# Substitutions in a minibinder against an anti-sigma factor antagonist

The target is an anti-sigma factor antagonist.

Target sequence: MSESDPAGVAADHTEQDVVKAQRVADGTTVVSLHGAIDALTAPTLSERLDVLTACHRPDLVLDLRPVTFIDCAGLGVLCRTRNRTLARRGRLRLVTESAAFRRILRVTGLGDVFELHAQLPQPQAGAPYG

Starting binder sequence: SPAAEAKRVIREIRRRARKMRKAGIPADEILDRISENFKAQIDVERGTLRIEYVLPGEPPGSVEIPLDPEVLDAAFAGLEDEDDDA

The predicted pose of the binder on its target:
């Protein structure tokens, strides 16, 4: 009997494991996050996102759908990244299906601060046929 | 009830955040200031929203509610502003 065997492995929710995947498509950097974004993991994530937003006109998509836990420290990282992106005339998009996340943003008056999507923006739309 | 307690806390978070937005305070700074007294945590695996809070004249408190849609509706009732086309 191993029902508690982790089909959804409770990987240690600290350190650099919060970045599950990173890729560039058509000048857009897509970063898929997973696990917990909290006070323990937020500093490392913030450093990485700082690097990704240091270029001219950064175009960044953060896929939060695999994230299982996020708190105010995690939200702070998102705001910092947004501010850095806007300062460089870039674009930050967040992908999440969490109703609670959206409602917290709305309650705090930050519902219009982030560009929110329920799914990745056209992962294949930037077909380089050309 | 936990949803009513959450609503009371969320209402206070809203009040503070709206005042800071109106005063022109940037979003990341608003979250920093709110996080000094409120720590909201979304835990998808447990299916919970948890808020730890410190309010004037009260000892530190905590409320935890399930992420069920009807519970969230109750906790956020009337607090999400109708600017998004109620």
């Amino acid at each position: 009997m191993s029902e508690s065997d982790p089909a959804g492995v409770a990987a240690d929710h600290t350190e650099q494991d919060v970045v599950k995947a990173q890729r560039v498509a058509d000048g857009t950097t897509v970063v898929s996050l997973h696990g917990a974004i909290d006070a323990l993991t937020a500093p490392t994530l913030s450093e990485r996102l700082d690097v990704l937003t240091a270029c001219h006109r950064p175009d960044l998509v953060l896929d939060l759908r695999p994230v299982t836990f996020i708190d105010c420290a995690g939200l702070g990282v998102l705001c910092r990244t947004r501010n850095r992106t806007l300062a460089r005339r870039g674009r930050l998009r967040l992908v999440t299906e969490s109703a609670a996340f959206r409602r917290i943003l709305r309650v705090t008056g930050l519902g219009d601060v982030f560009e929110l999507h329920a799914q990745l923006p056209q992962p294949q739309a930037g077909a380089p046929y050309g | 009830s936990p949803a009513a307690e959450a609503k009371r806390v969320i209402r206070e978070i809203r009040r503070r955040a709206r005042k800071m937005r109106k005063a022109g305070i940037p979003a990341d700074e608003i979250l920093d200031r709110i996080s000094e007294n409120f720590k909201a945590q979304i835990d998808v695996e447990r299916g919970t929203l948890r808020i730890e809070y410190v309010l004037p004249g009260e000892p530190p408190g905590s409320v935890e509610i399930p992420l069920d849609p009807e519970v969230l509706d109750a906790a956020f009732a009337g607090l999400e502003d109708e600017d998004d086309d109620a």

All structures and outcomes described here are computed predictions that no experiment has verified.

## 1. A40L

Q: Binder A40, in strand 1, only grazes target I70, D71, C72 and I104. Assume A40L is introduced. Is binding predicted to drop?

A: No, it is predicted to rise sharply, and this mutant becomes the running best. L40 packs against target C72 and I104 and makes a backbone hydrogen bond with C72. Elsewhere, binder I13 gains contact with target T108, while binder I42 loses target I104. Leucine probably fills space that alanine leaves empty, seating the strand against the target.

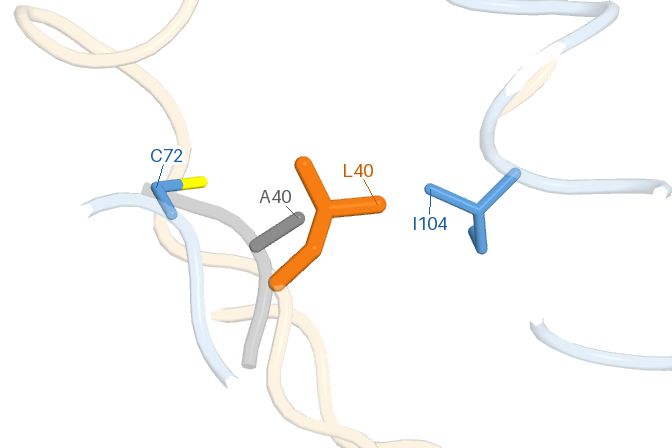
A40L beside target C72 and I104, with the old side chain gray, the new one orange and target residues blue. Only one of the repeated predictions is pictured each time, with dashes for its possible hydrogen bonds; the discussion ignores those that don't recur across predictions.

## 2. L40V

Q: Binder L40 now touches target C72 and I104. If L40V were the only difference from the running best, would predicted binding remain the same?

A: No, it is expected to decrease, so L40 stays. Valine still touches both residues, but the backbone hydrogen bond with target C72 disappears. Alanine lacks that bond too, which suggests that leucine's longer reach helps position the strand.

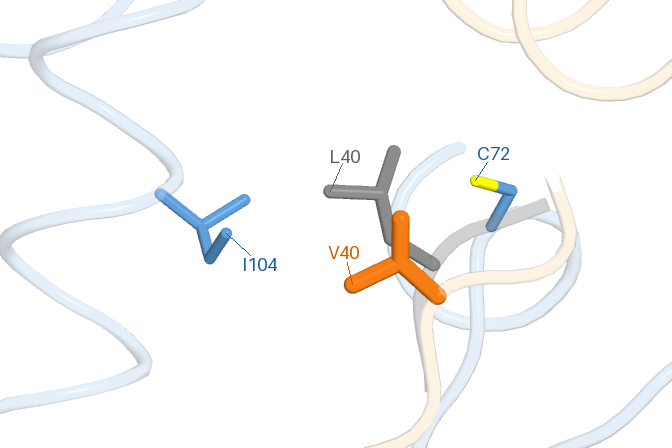
L40V with target C72 and I104.

## 3. D43H

Q: Binder D43, in strand 1, lies against target F69. What is the likely effect of D43H?

A: Likely a loss in binding, so D43 is kept. Histidine still meets target F69, but other contacts go, including the hydrogen bond from binder D28 to target N83. The local contacts do not explain the decline.

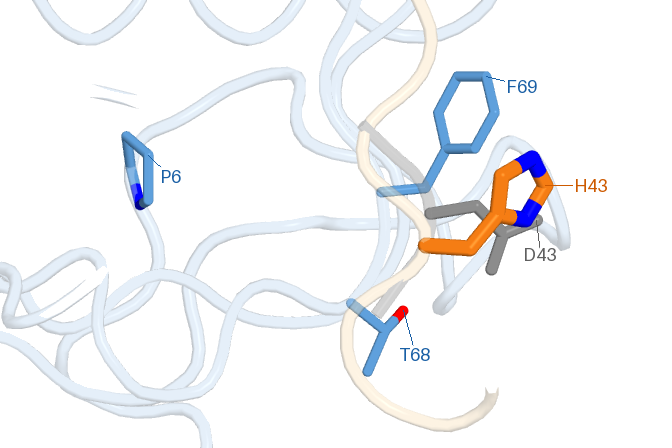
D43H with target P6, T68 and F69.

## 4. I34L

Q: Binder I34, in helix 2, rests on target T108. Is the I34L mutant predicted to be a poorer binder than the running best?

A: Yes, it is poorer in the model, and I34 remains. Leucine hardly reaches target T108, and binder I13 loses contact with it as well. Isoleucine and leucine are the same size, so the position of the branch probably matters here.

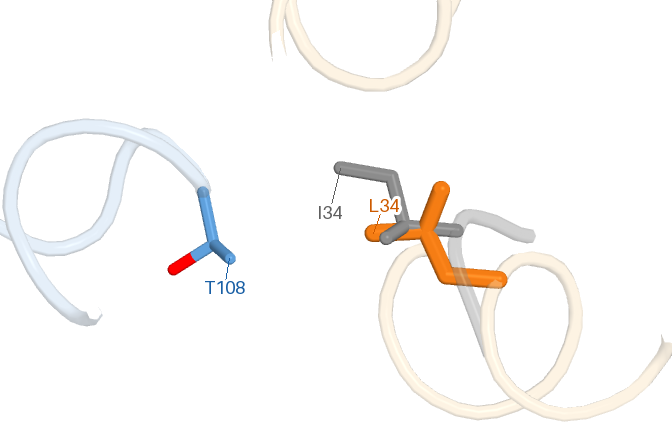
I34L with target T108.

## 5. V44F

Q: Binder V44, in the loop after strand 1, touches target T68 and shares a backbone hydrogen bond with it. Does V44F weaken or strengthen binding?

A: It strengthens predicted binding and joins A40L in the running best. F44 keeps both interactions with target T68 and also reaches V67, I70 and S98. Binder I42 regains target I104, and binder L67 meets target A100. The broad ring seems to cover a partly nonpolar patch that valine cannot span.

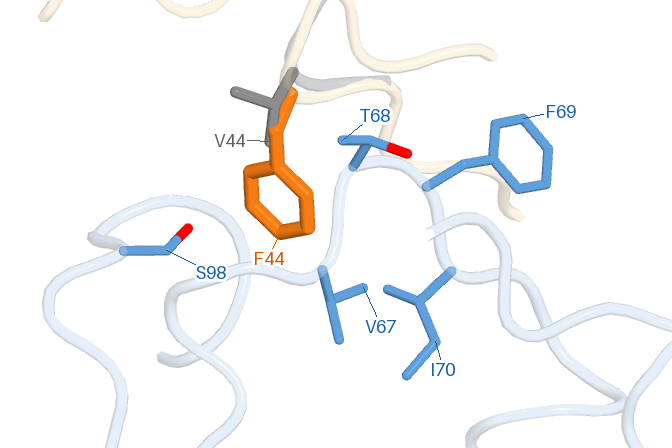
V44F with target V67, T68, F69, I70 and S98.

## 6. A17I and A27L

Q: Binder A17, in helix 1, touches target T108, while binder A27, in helix 2, just brushes target G109, L110 and V113. What is the predicted binding consequence of A17I with A27L?

A: Improvement. Both substitutions are carried forward. I17 packs against target T108 and L110, and L27 against target C79, R82 and V113. Binder R14 gains hydrogen bonds to the backbone of target R106 and V107, though strand 1 loses some packing. Burying more hydrophobic surface is a plausible reason, but this mutant alone cannot divide the credit.

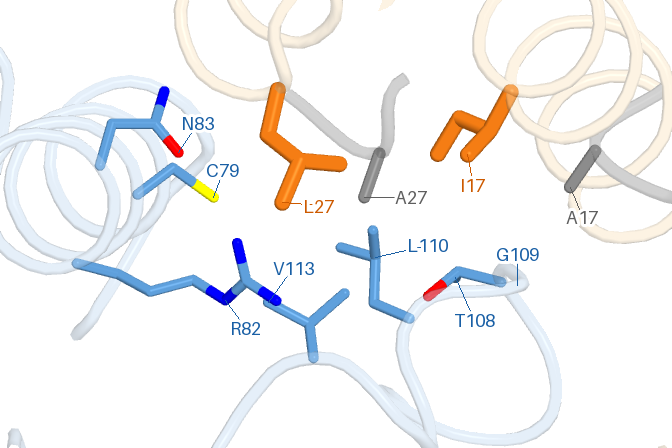
A17I and A27L with target C79, R82, T108, L110 and V113.

## 7. L27A

Q: Binder L27 contacts target C79, R82 and V113. Assume L27A restores the alanine while I17 stays. Is binding predicted to drop?

A: No, it is predicted to stay about level. A27 touches only target C79, so leucine's extra contacts appear dispensable, and A17I probably supplies most of the preceding gain. With no advantage to switching, the running best keeps L27.

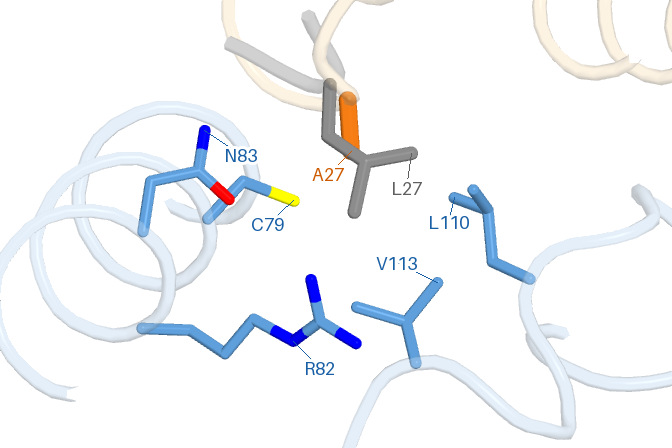
L27A with target C79, R82, N83, L110 and V113.

## 8. R14K

Q: Binder R14, in helix 1, hydrogen-bonds to the backbone of target R106 and V107 and lies across V107 and T108. If R14K were the only difference, would binding remain the same?

A: Yes, it is expected to remain much the same, and R14 stays. Lysine loses the hydrogen bonds but keeps the packing, while binder F76 and E80 gain contacts. Either those bonds add little or the new contacts offset their loss.

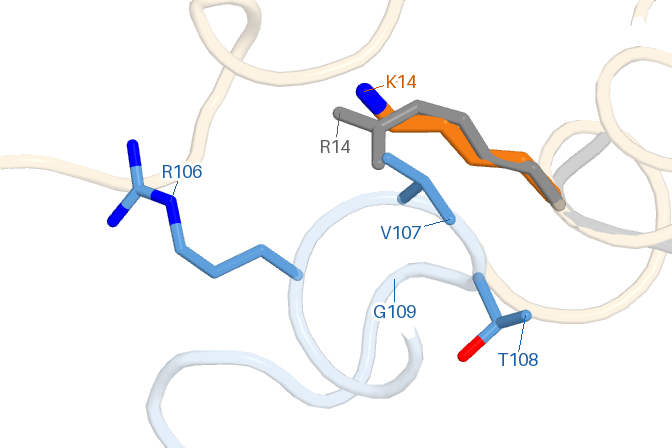
R14K with target R106, V107, T108 and G109.

## 9. E45N and E80Q

Q: In the binder's loops, E45 touches target T68 and shares a backbone hydrogen bond with it, and E80 forms salt bridges with target R103 and R106. What is the likely effect of E45N with E80Q?

A: Likely no real change, and neither is adopted. N45 still touches target T68, and Q80 target R106, but the hydrogen bond and salt bridges are gone. Such polar interactions may be worth little where water competes for the same groups.

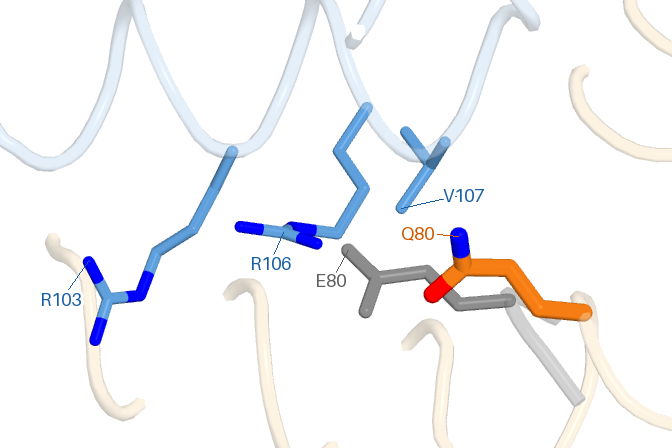
E80Q with target R103, R106 and V107.

## 10. R21Q and L31Q

Q: Binder R21, in helix 1, hydrogen-bonds to the backbone of target G109 and forms a salt bridge with D112. Binder L31, in helix 2, sits against target L75, G76 and C79. Is the mutant with R21Q and L31Q a poorer binder than the running best?

A: Yes, it is predicted to be poorer, and neither substitution is kept. Q21 retains the hydrogen bond but loses the salt bridge. Q31 keeps leucine's neighbours and adds a hydrogen bond to the backbone of target C72. The cost could come from the lost charge pair, from a polar amide on a hydrophobic patch, or from both.

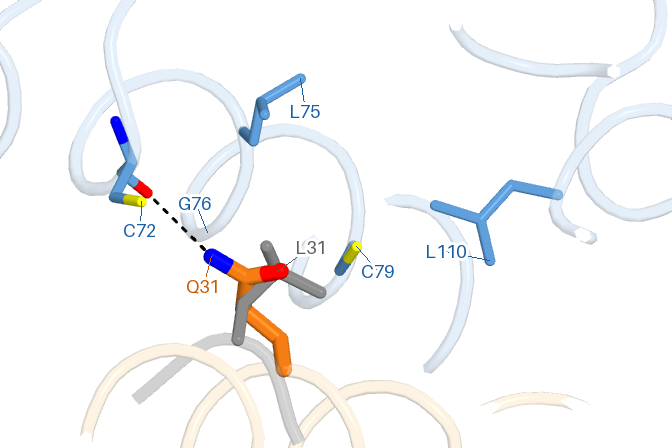
L31Q with target C72, L75, G76, C79 and L110.

## 11. R14N

Q: Binder R14 reaches the backbone of target R106 and V107 while covering V107 and T108. Does shortening it with R14N weaken or strengthen binding?

A: Neither; predicted binding is steady, and R14 stays. Asparagine keeps the packing and the hydrogen bond to target V107, losing the one to R106. Together with R14K, this suggests that the position needs neither arginine's length nor its charge.

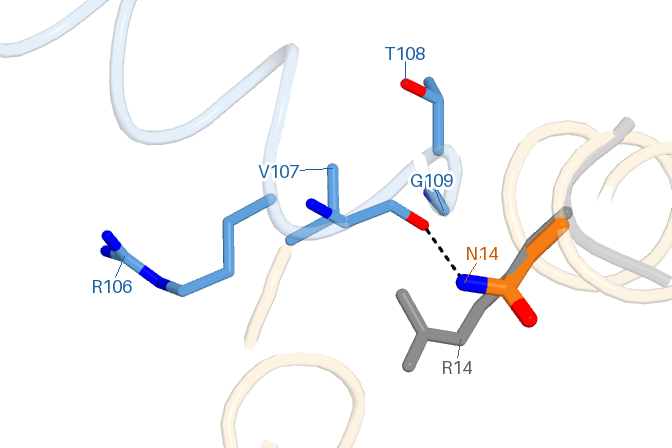
R14N with target R106, V107, T108 and G109.

## 12. D28L and F76V

Q: Binder D28, in helix 2, touches target R80 and hydrogen-bonds to N83. Binder F76, in helix 3, touches target V107, and its backbone hydrogen-bonds to target R103. What verdict describes the predicted binding consequence of D28L with F76V?

A: None. The running best is unchanged. L28 lies against target G76, C79 and R80, and V76 against target R103 and V107, with both hydrogen bonds lost. New packing may balance the lost bonds, or the substitutions may offset each other.

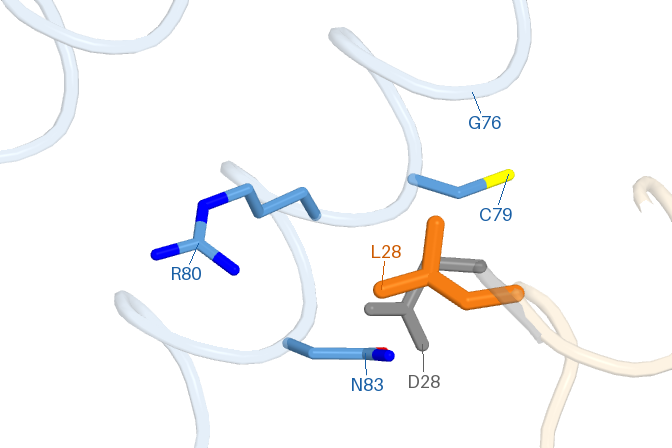
D28L with target G76, C79, R80 and N83.

## 13. I13M

Q: Binder I13, in helix 1, leans on target T108. Assume I13M is introduced. Is binding predicted to drop?

A: No, it is predicted to hold roughly level, and I13 is retained. Methionine finds no lasting contact with the target, while binder F76 and E80 gain some. Position 13 appears to lie at the margin of the interface.

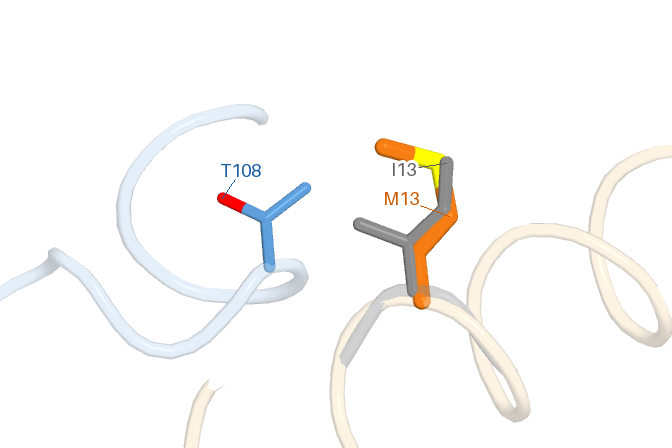
I13M with target T108.

## 14. I13V and F44N

Q: Binder I13 touches target T108, and binder F44 covers target V67, T68, I70, S98 and F101. If I13V and F44N were the only differences, would binding remain the same?

A: No, it is predicted to decrease, so both are left behind. V13 scarcely meets target T108. N44 keeps its interactions with target T68 and hydrogen-bonds to the backbone of V67, but gives up I70, S98 and F101. Since I13M is tolerated, losing the ring is the likelier cause, although neither substitution is tested alone.

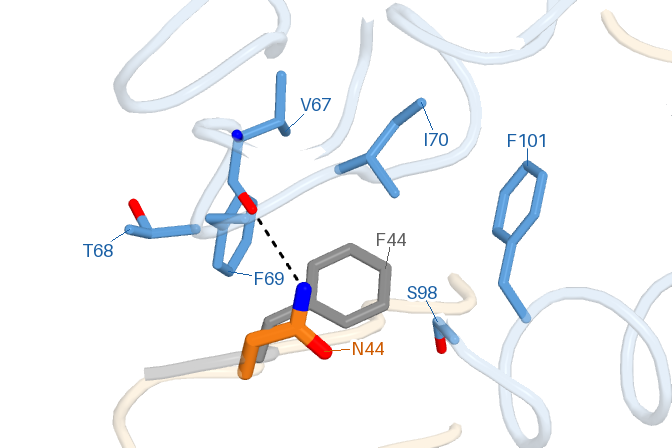
F44N with target V67, T68, I70, S98 and F101.

## 15. I42L

Q: Binder I42, in strand 1, pairs its backbone with target I70 and packs against target F101 and I104. What is the likely effect of I42L?

A: Likely no real change in binding, so I42 stays. Leucine preserves the hydrogen bond and both hydrophobic contacts. Unlike position 34, this site seems to accommodate either branching pattern.

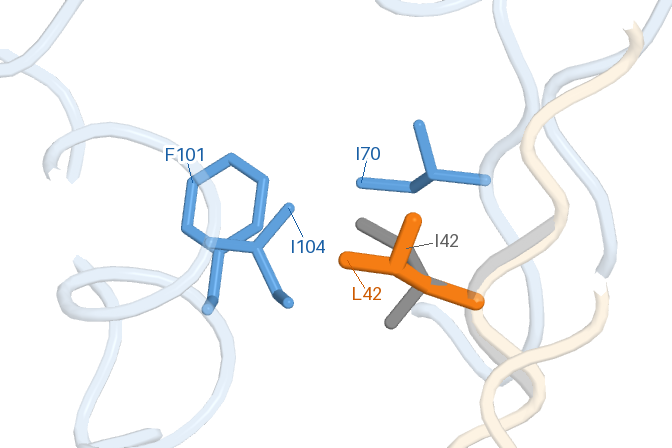
I42L with target I70, F101 and I104.

## 16. F44Y

Q: Binder F44 spans target V67, T68, I70, S98 and F101. Is the F44Y mutant, which adds a hydroxyl to the ring, a poorer binder than the running best?

A: No, it is modelled as about equivalent, and F44 remains. Tyrosine keeps target T68 and S98 and adds a hydrogen bond to S98, but loses V67, I70 and F101. The new bond may compensate for the reduced packing.

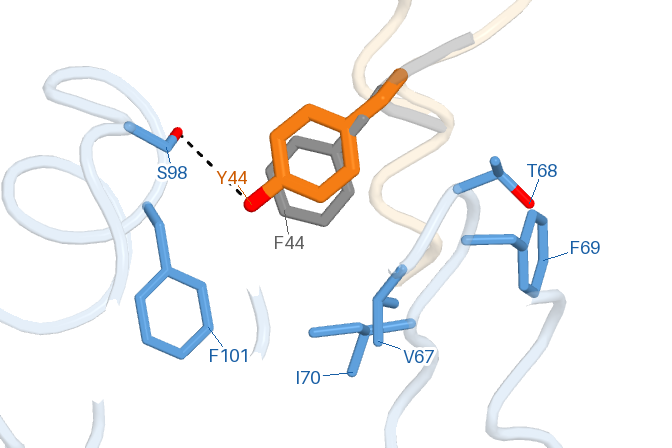
F44Y with target V67, T68, I70, S98 and F101.

## 17. D28M and F44T

Q: Binder D28 meets target R80 and N83, while binder F44 occupies the patch around target V67, I70 and F101. Does D28M with F44T weaken or strengthen binding?

A: It greatly weakens predicted binding, and neither substitution is kept. M28 touches target G76, C79 and R80, without the hydrogen bond to N83. T44 retains only its backbone bond with target T68. Methionine makes the same contacts as leucine in mutant 12, so suspicion falls on the lost packing at position 44, though D28M cannot be excluded.

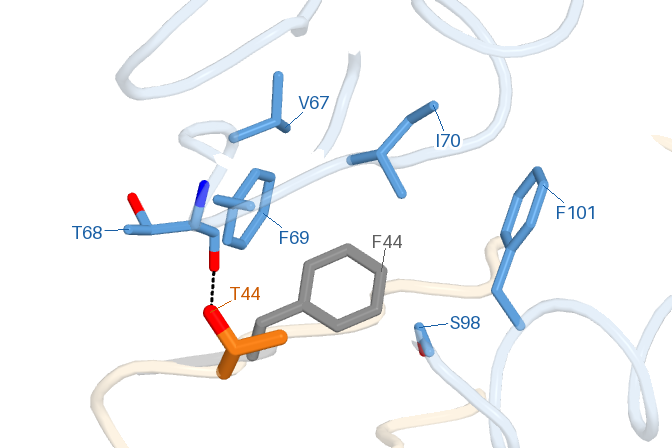
F44T with target V67, T68, I70, S98 and F101.

## The overall best design

The best design is mutant 6, which carries A17I, A27L, A40L and V44F. It is predicted to bind far better than the start, and its interface is modelled with confidence.

Final binder sequence: SPAAEAKRVIREIRRRIRKMRKAGIPLDEILDRISENFKLQIDFERGTLRIEYVLPGEPPGSVEIPLDPEVLDAAFAGLEDEDDDA

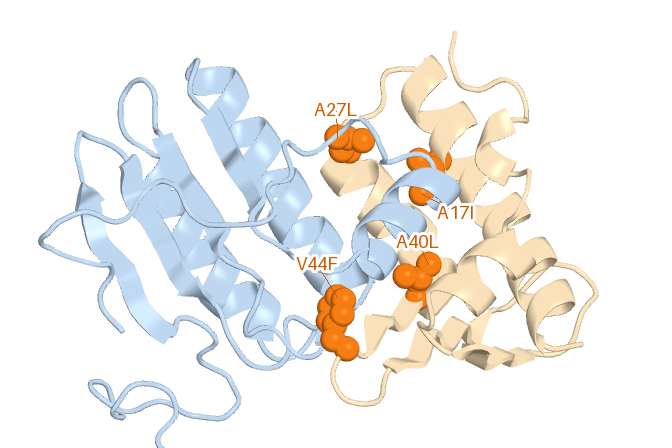
The final complex, with the target pale blue, the binder pale orange and side chains that differ from the start as orange spheres.

## What this target wants from a binder

The predictions favor a binder strand and adjoining loop whose backbone pairs with target T68, I70 and C72, supported by sizeable hydrophobic side chains. On the binder, that means leucine at 40, isoleucine or leucine at 42, and phenylalanine or tyrosine at 44.

On the binder's helices, they favor isoleucine at 17, against target T108 and L110, and isoleucine over leucine at 34. They also favor keeping R21 opposite target D112 and L31 against target L75 and C79, although these two are only changed together. Binder positions 13, 14 and 27 tolerate the single substitutions tried, and 28, 45, 76 and 80 tolerate certain paired ones.

The predictions argue against alanine or valine at 40, histidine at 43, glutamine at both 21 and 31, and small side chains at 44. Overall, they favor well-fitted nonpolar packing beside the paired backbone more consistently than side-chain hydrogen bonds or salt bridges.